# Nanobody design against 3-deoxy-manno-octulosonate cytidylyltransferase

Target, 3-deoxy-manno-octulosonate cytidylyltransferase from Thermodesulfobacteriota: MSNFPECHGIIPARYESSRFPGKPLAEIMGKPMFWHVHDRASRCPHLKSVTLATDDVRIREAAEAHGVPVVMTSAVHRSGTDRVLEAARTLGLDNDAVVVNIQGDEPCLEPAMLTDLLTPFASPRVRVATLATAMGYEDAQSPDRVKVVRAANGRALYFSRALVPHDRDEKVHGFLLHIGLYAFRMEALQRFGELDPSPLEQREKLEQLRLLEDGIDIYVTETTHTCHGVDRPEDLEKAKQILENT

Starting nanobody (numbered sequentially along the chain): QVQLVESGGGLVQTGDSLRLSCAASGRTFSPFAMGWFRQAPGKERELVAAIIGKAGITYYADFAKGRFTISRDNAKNMLYLRMSSLKPEDTAVYYCAAGKFLTYLNPPSKYDYWGQGTQVTVSS

Folding the sequences together gives this model.
């Protein structure tokens, strides 16, 4: 067996949503959205398990009906990350096991993105990993799109809604769009859950800055894959079209 | 390298209880998941119950809920299935299974190791 750590995917799913109540249960091609996320994640050969984490009995019962492993978690969690930590503890994962926080609204998740995310953990020094993809100058100017700048070895230097890095020569290239998919060693996930919101996190509205301010490095892998999330009911048709073609 | 051996099957009457045991051997084996499957004549093998992770989270097929209990003794490397309120439709060969990984609970193909099975027959 290689020295690669045990990797586990956890999909937080809650019923409540302002834009799309019951979103995890919304059906696409006869299956709930959470099922599609689970199925896509399960195709990644590096994941030893993929488990749904929910606070809602309707979601648990649907998961059980589809043979999807599910863990009940507290209703009072304020973030998907806290829900993932509780689920990982309930599963009894070791401190150096790697946990992937898999967004429950990504039914078109590419399994290869999970491979890209997990590859850095071959190094014992990597505690937290995330992804980025190349983006153009016009898109990089939007504060709704998060930019990441990184060192040559992949370590994130900063994340910002501002246009970074500055291109003094105005060649307008080399921008990286952050993709909000994360993997943590269990010990780092526990540390993240213990930390209070940091000043930069609050200013940028970027939770990962809490980690950087605590001196926890985040390694960023560039991926060529893109995300096609579901935020509103009308997004379901686009997701169906993508799934039909894969 | 891993051996699973079931015991405890037999002929019982409707309404009876029965406890199945599965002994696991193999020094380097640490399965993420274990489970019980059953196969009636002419039917496909189906999940009865599973137990996953170090904390032992359990899952039951609908027909088993409220009647069957899966449990595990890690010190003895034993898996158990306690069956109560048995019905003739519970008649089947019962198999112990284990998996290094587990993404789906139900498909037999997701489990890497299998016992030879033990017959349970429930007469009316």

All structures and binding changes here were predicted by computer, and none was measured.

## 1. Y104D

In the binder's CDR3, Y104D replaced a tyrosine that lay against the target's helical His38 and Asp39 and hydrogen-bonded to Asp39. The candidate was predicted to weaken binding greatly and was dropped. Asp104 only grazed the target's His66, Gly67 and Pro69. Aspartate was probably too short to cover the helix as the ring had, and its negative charge would be a poor match for Asp39.

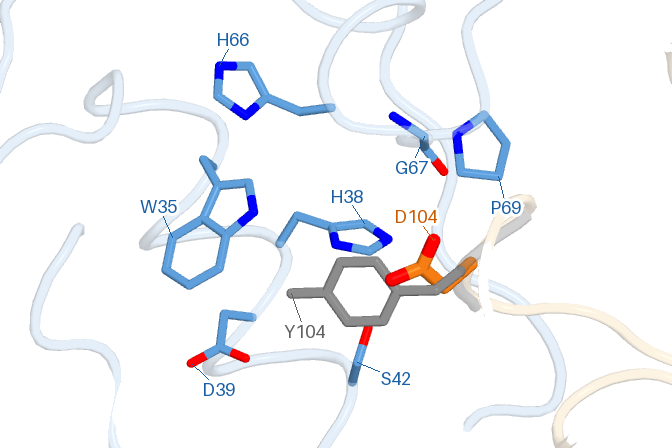
Y104D near the target's His38, Asp39 and Gly67, with the old side chain in gray, the new one in orange and target residues in blue. Each close-up shows one of several predicted models, with close polar atoms joined by dashes; a bond that most other predictions lack is treated as absent in the text.

## 2. Y104T

Y104T put threonine in place of the same binder tyrosine, the partner of the target's His38 and Asp39. This candidate ranked far lower than the parent, the best design so far, which was retained. The complex could not be modelled reliably. Threonine offers a hydroxyl without a charge, so the result suggested that tyrosine's reach and flat ring mattered as well.

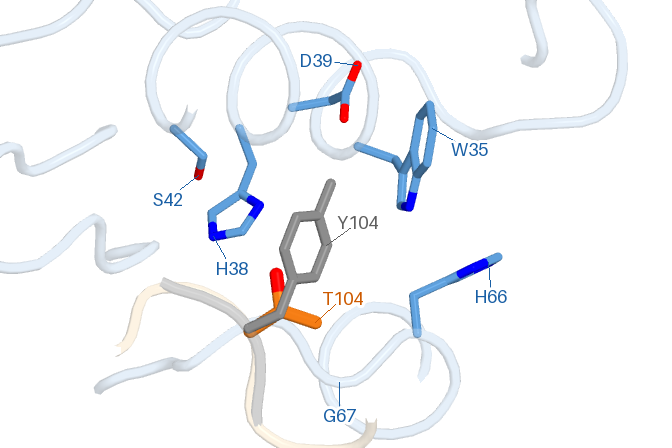
Y104T beside the target's Trp35, His38 and Asp39.

## 3. L105S

The binder's Leu105, in CDR3, rested on the target's Gly67 and Pro69 and shared a backbone hydrogen bond with Gly67. Its replacement by serine, L105S, was strongly disfavored by the calculation and discarded. No dependable binding arrangement emerged. Serine can make the same backbone bond in principle, so the likelier problem was the loss of nonpolar cover for this target loop.

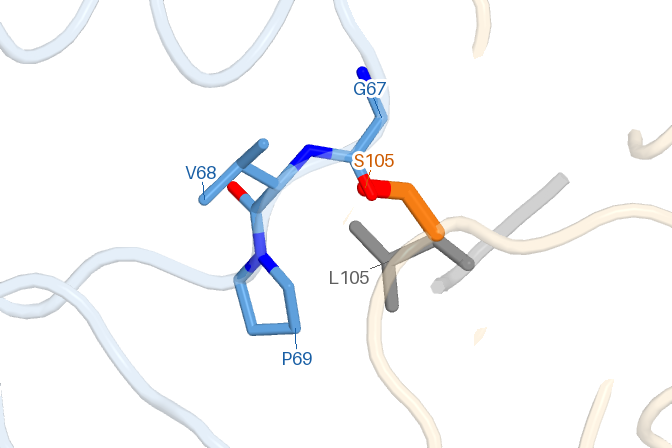
L105S, laid onto the parent's pose, with the target's Gly67, Val68 and Pro69.

## 4. F101K

F101K exchanged a CDR3 phenylalanine that leaned on the target's loop residue Lys48. The candidate was expected to be a stronger binder and became the parent.

Lys101 still lay against Lys48, so the ring was not needed for that contact. The binder's Leu102 gained a backbone hydrogen bond to the target's Val50 and contact with Pro69, while the binder's Phe32 reached the target's Leu93. Thr103 of the binder lost contact with the target's Ser49. Two lysines do not attract each other, so the benefit may have come from a flexible side chain letting CDR3 settle differently.

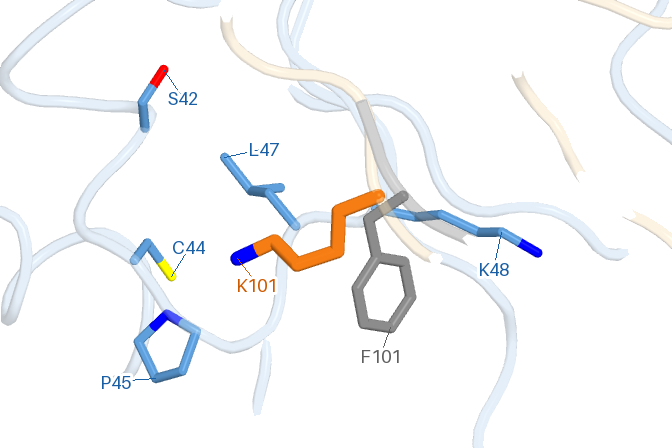
F101K near the target's Pro45, Leu47 and Lys48.

## 5. F32Y and Y104Q

This candidate combined F32Y in CDR1 with Y104Q in CDR3. Phe32 had touched the target's His8, Ser49, Leu91 and Leu93, and Tyr104 had covered Trp35, His38 and Asp39, with a hydrogen bond to Asp39. The pair ranked worse and was not kept.

Tyr32 met the target's His8, Lys48 and Ser49 but neither leucine, and Gln104 only brushed His38, Asp39 and Gly67. In CDR2, Lys54 lost its backbone bond to the target's Leu91 and Ile57 left Thr90 and Leu91, although Ala55 gained contact with Leu91. Losing the ring at 104 was a plausible cause, but the two replacements could not be separated.

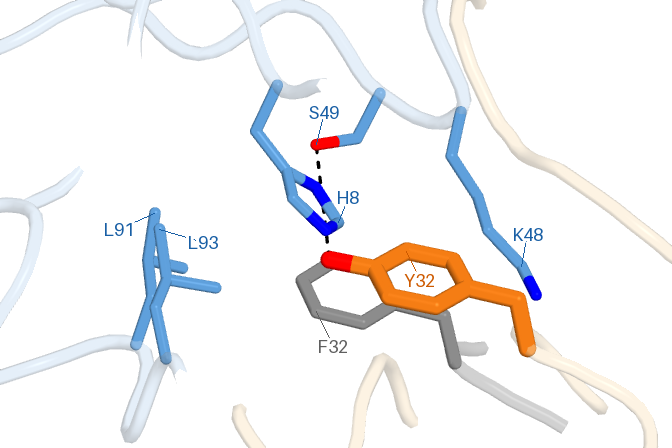
F32Y with the target's His8, Lys48, Ser49, Leu91 and Leu93.

## 6. F32W and L105G

F32W enlarged the binder ring that touched the target's His8, Ser49, Leu91 and Leu93, while L105G removed the side chain over Gly67 and Pro69. Together they were predicted to weaken binding severely, and the parent stood. The nanobody could not be placed with confidence. This echoed L105S and fitted a need for nonpolar bulk at 105, though the tryptophan may also have contributed.

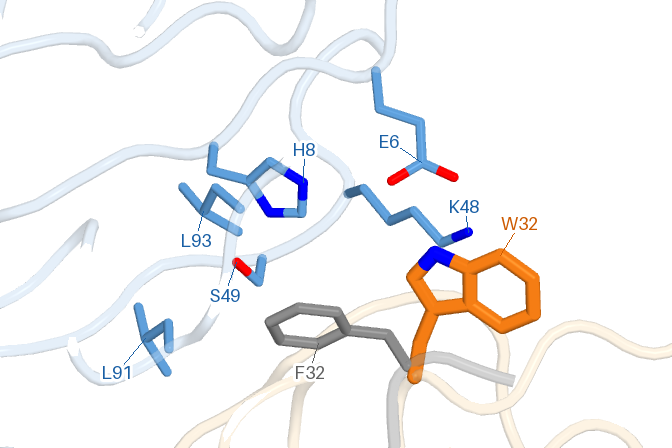
F32W, laid onto the parent's pose, near the target's His8, Ser49, Leu91 and Leu93.

## 7. L102G

L102G stripped the side chain from a CDR3 leucine that contacted the target's Ser49 and Pro69 and made backbone hydrogen bonds to Lys48 and Val50. The candidate ranked about level with the parent and was not adopted.

Gly102 kept only the bond to Lys48. The binder's Thr103, Tyr104 and Ala55 picked up contacts with the target's Ser49, Ser42 and Leu91, respectively, while its Phe32 lost Leu93 and its Lys54 and Ile57 lost Leu91. The leucine side chain appeared dispensable, perhaps because this position worked mainly through its backbone.

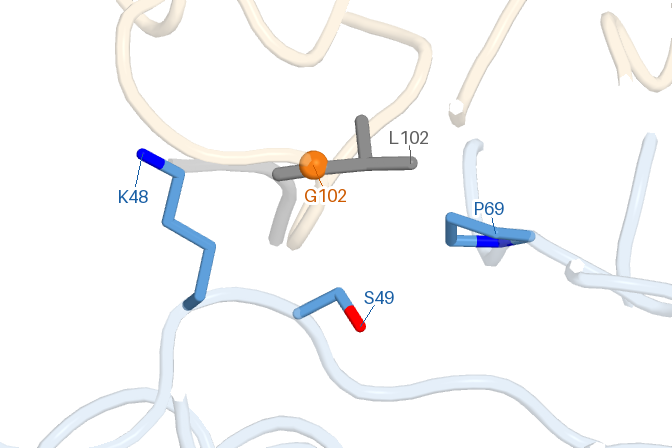
L102G beside the target's Lys48, Ser49 and Pro69.

## 8. N106D

The binder's Asn106, in CDR3, made only glancing contact with the target's Gly67. With N106D, the candidate was expected to be a much weaker binder, and it was set aside. The prediction gave no reliable complex. So light a contact did not explain the drop. The new negative charge may have been unwelcome here, or the amide may have helped shape CDR3.

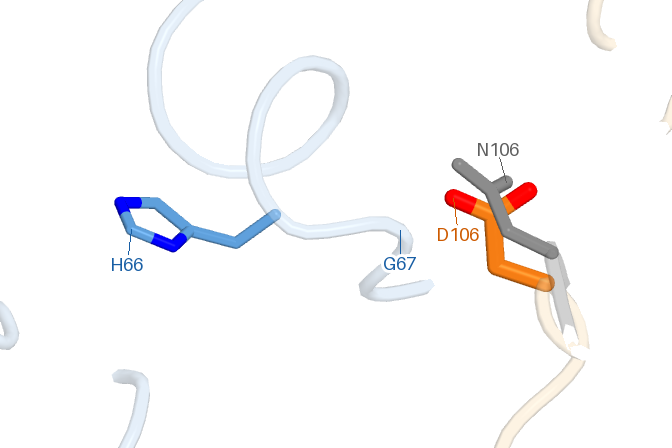
N106D, laid onto the parent's pose, near the target's His66 and Gly67.

## 9. L102R

L102R introduced arginine where the binder's leucine touched the target's Ser49 and Pro69 and bonded through its backbone to Lys48 and Val50. It ranked far worse, leaving the parent in place.

Arg102 kept the backbone bonds but lost the contacts with Ser49 and Pro69, and the binder's Ile57 slipped off the target's Leu91. Glycine had given up those same contacts at no clear cost. The penalty therefore more likely came from arginine's bulk or its positive charge, close to the target's Lys48.

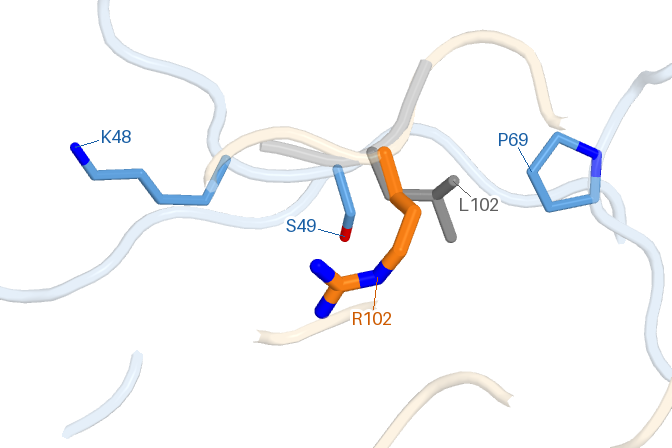
L102R with the target's Lys48, Ser49 and Pro69.

## 10. F32P

F32P placed proline in CDR1, where phenylalanine had met the target's His8, Ser49, Leu91 and Leu93. Predicted binding was essentially unchanged, and the parent was kept. Pro32 touched only the target's Lys48, which suggested that the ring's broader contacts added little.

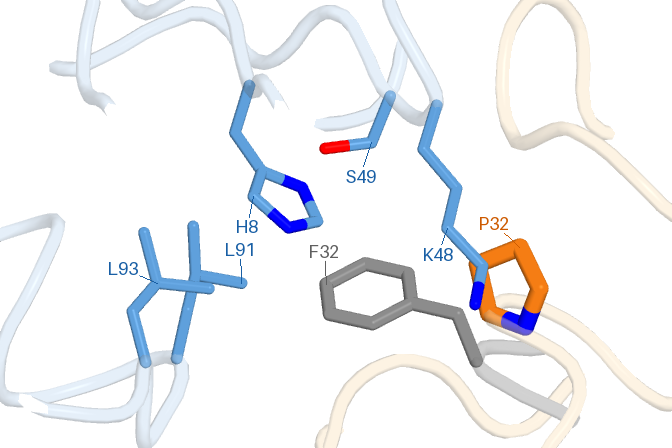
F32P near the target's His8, Lys48, Ser49 and Leu91.

## 11. P31I and P107R

P31I in CDR1 and P107R in CDR3 replaced two binder prolines, neither of which had a consistent contact with the target. The calculation favored this candidate, and it became the parent, with Lys101 carried along.

Ile31 also had no lasting contact, and Arg107 only skimmed the target's Trp35. The binder's Ala55 and Asn106 settled against the target's Leu91 and Gly67, respectively. The binder's Phe32 left Leu93, and the backbone bonds from its Lys54 to Leu91 and its Leu102 to Val50 disappeared. These shifts did not clearly explain the gain. Removing rigid prolines may have let the loops adjust, but neither replacement was tested alone.

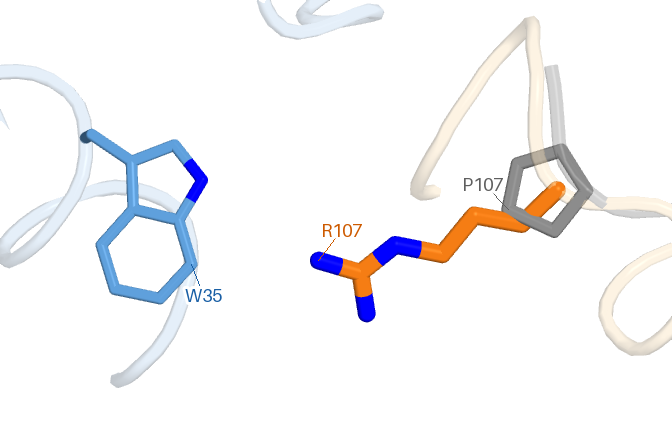
P107R beside the target's Trp35.

## 12. Y59F

Y59F removed the hydroxyl from a CDR2 tyrosine that lay on the target's Pro69 and Val70 and hydrogen-bonded to the Val70 backbone. The candidate ranked neither clearly higher nor lower, so the parent remained. Phe59 preserved the contact with both residues without the hydrogen bond. The hydroxyl seemed to add little, possibly because water can satisfy an exposed backbone about as well.

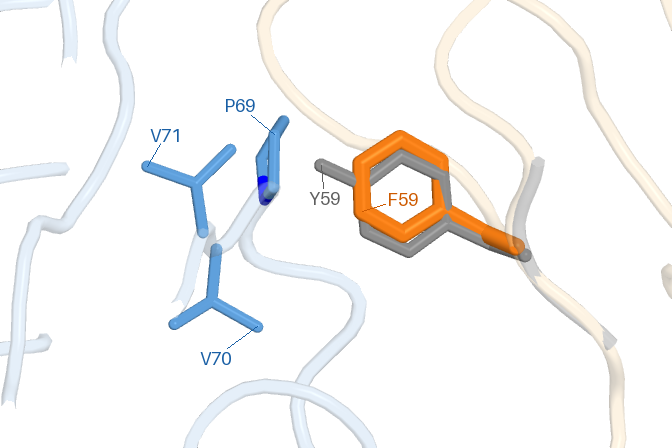
Y59F with the target's Pro69, Val70 and Val71.

## 13. I57V

The binder's Ile57, in CDR2, sat against the target's helical Thr90 and Leu91. Shortening it by one carbon, I57V, left expected binding about the same and was not carried forward. Val57 reached the same residues, so either branched nonpolar side chain apparently suited this patch.

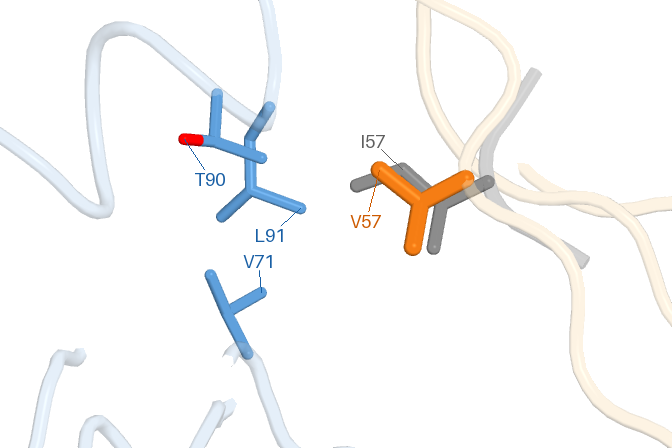
I57V near the target's Val71, Thr90 and Leu91.

## 14. F32A

F32A cut back the CDR1 ring, which in this parent touched the target's His8, Lys48 and Ser49. The calculation showed no real preference, and the parent was retained. Ala32 contacted only Lys48, while the binder's Leu102 regained contact with the target's Ser49 and its backbone bond to Val50. As with proline, the ring appeared optional, perhaps helped here by compensation from CDR3.

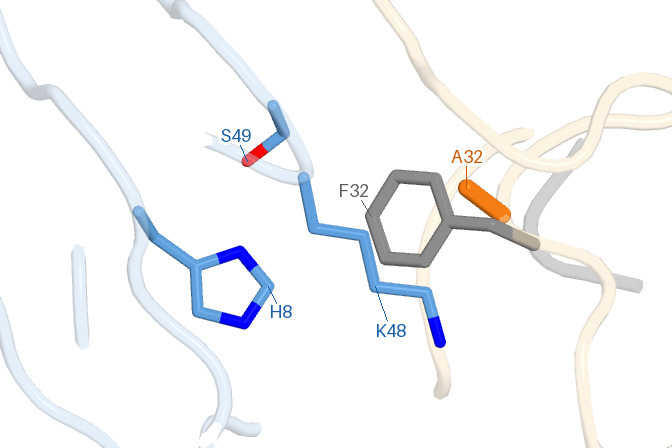
F32A beside the target's His8, Lys48 and Ser49.

## 15. Y104G

Y104G deleted the binder side chain that covered the target's Trp35, His38 and Asp39 and hydrogen-bonded to Asp39. The candidate ranked much lower and was dropped. Gly104 left the helix and merely grazed the target's Gly67. Since glycine brought no bulk or charge of its own, the loss of the tyrosine was the likely cause, perhaps compounded by a floppier loop.

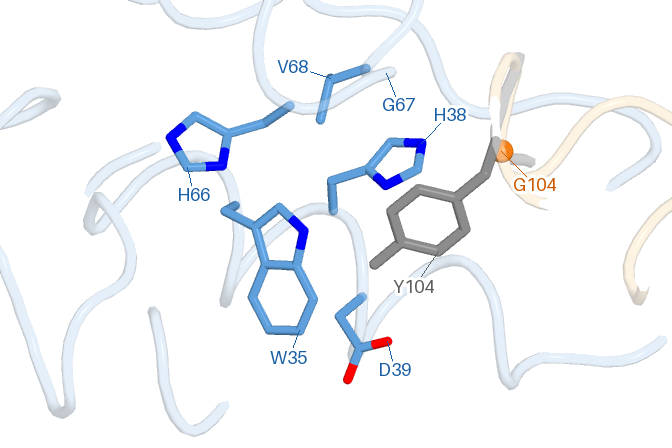
Y104G with the target's Trp35, His38, Asp39 and Gly67.

## 16. I57F and Y104R

I57F enlarged the binder residue on the target's Thr90 and Leu91, and Y104R replaced the tyrosine on Trp35, His38 and Asp39. The combination was heavily disfavored by the calculation and was not kept.

Phe57 touched the target's Val71 and Thr90 but not Leu91, and the binder's Lys54 added close contact with Asp94. Arg104 reached the target's Trp35, His38 and Val68 but made no bond to Asp39, despite its opposite charge. Length and positive charge seemed a poor substitute for tyrosine, although I57F may have shared in the loss.

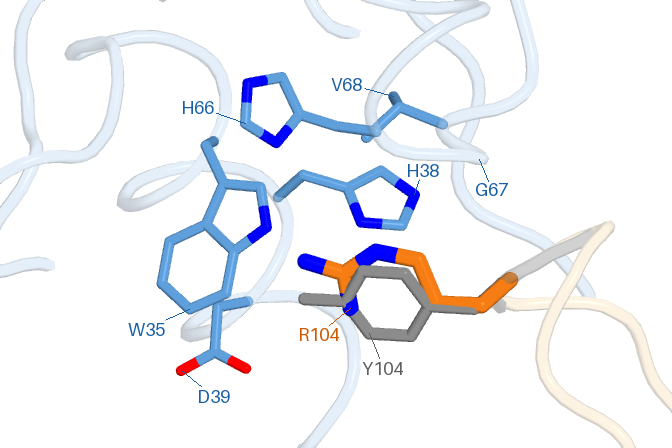
Y104R near the target's Trp35, His38, Asp39 and Val68.

## 17. T103F

T103F put a ring in place of a CDR3 threonine that touched the target's Ser42 and hydrogen-bonded to His38 through its backbone. The candidate ranked about the same as the parent and was not adopted.

Phe103 kept both interactions and spread over the target's Leu47, Lys48, Ser49 and Val50. The binder's Lys101 also gained a hydrogen bond to the backbone of the target's Pro45. There was evidently room for a ring, but the contacts did not explain why the extra coverage brought no predicted gain.

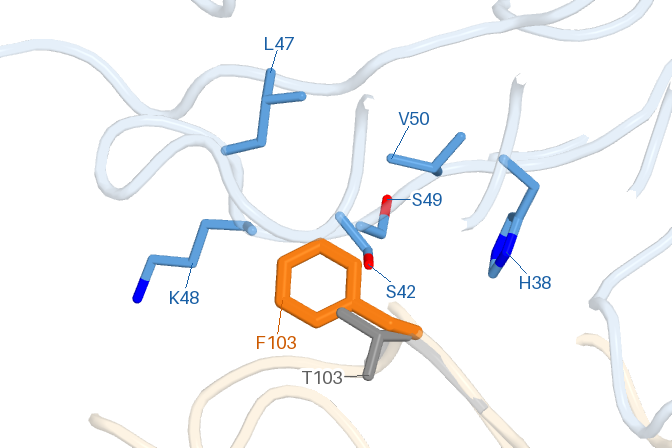
T103F with the target's His38, Ser42, Leu47, Lys48, Ser49 and Val50.

## The best design and what the target wants

Candidate 11, carrying P31I, F101K and P107R, was the best overall. It ranked far higher than the starting nanobody, and its interface was predicted with confidence.

Final sequence: QVQLVESGGGLVQTGDSLRLSCAASGRTFSIFAMGWFRQAPGKERELVAAIIGKAGITYYADFAKGRFTISRDNAKNMLYLRMSSLKPEDTAVYYCAAGKKLTYLNRPSKYDYWGQGTQVTVSS

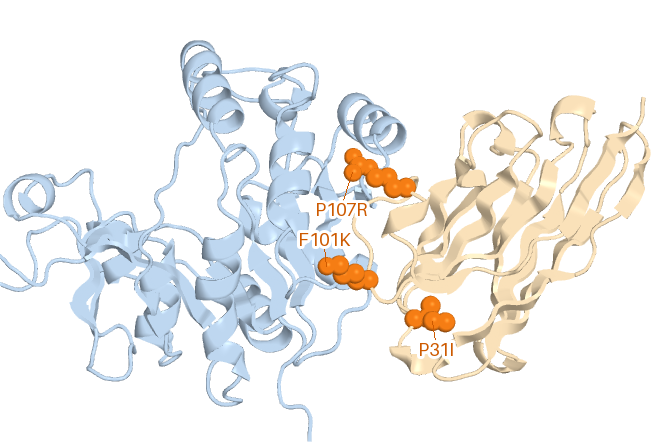
The final complex, with the target in pale blue, the binder in pale orange and the side chains that differ from the start as orange spheres.

The predictions favored an interface centered on CDR3. Binder position 104 called for tyrosine, with its ring across the target's Trp35, His38 and Asp39 and a hydrogen bond to Asp39. Every candidate without it ranked worse, though no other aromatic residue was tried. Position 105 favored nonpolar leucine over the target's Gly67 and Pro69, and 106 favored neutral asparagine. Positions 102 and 103 kept their backbone bonds to the target's Lys48 and His38 even as glycine and phenylalanine, respectively. Lysine was preferred to phenylalanine at 101, and Ile31 and Arg107 were preferred as a pair to the prolines.

The surrounding contacts were more forgiving where tested. The binder accepted isoleucine or valine at 57 against the target's Thr90 and Leu91, tyrosine or phenylalanine at 59 against Pro69 and Val70, and residues as small as alanine at 32. Salt bridges from the binder's Lys54 and framework Lys65 to the target's Asp94 and Glu64, respectively, were present in both the starting and final designs, but neither lysine was varied.

The calculation argued against replacing Tyr104 with small or charged residues, shrinking Leu105, or introducing arginine at 102 or aspartate at 106.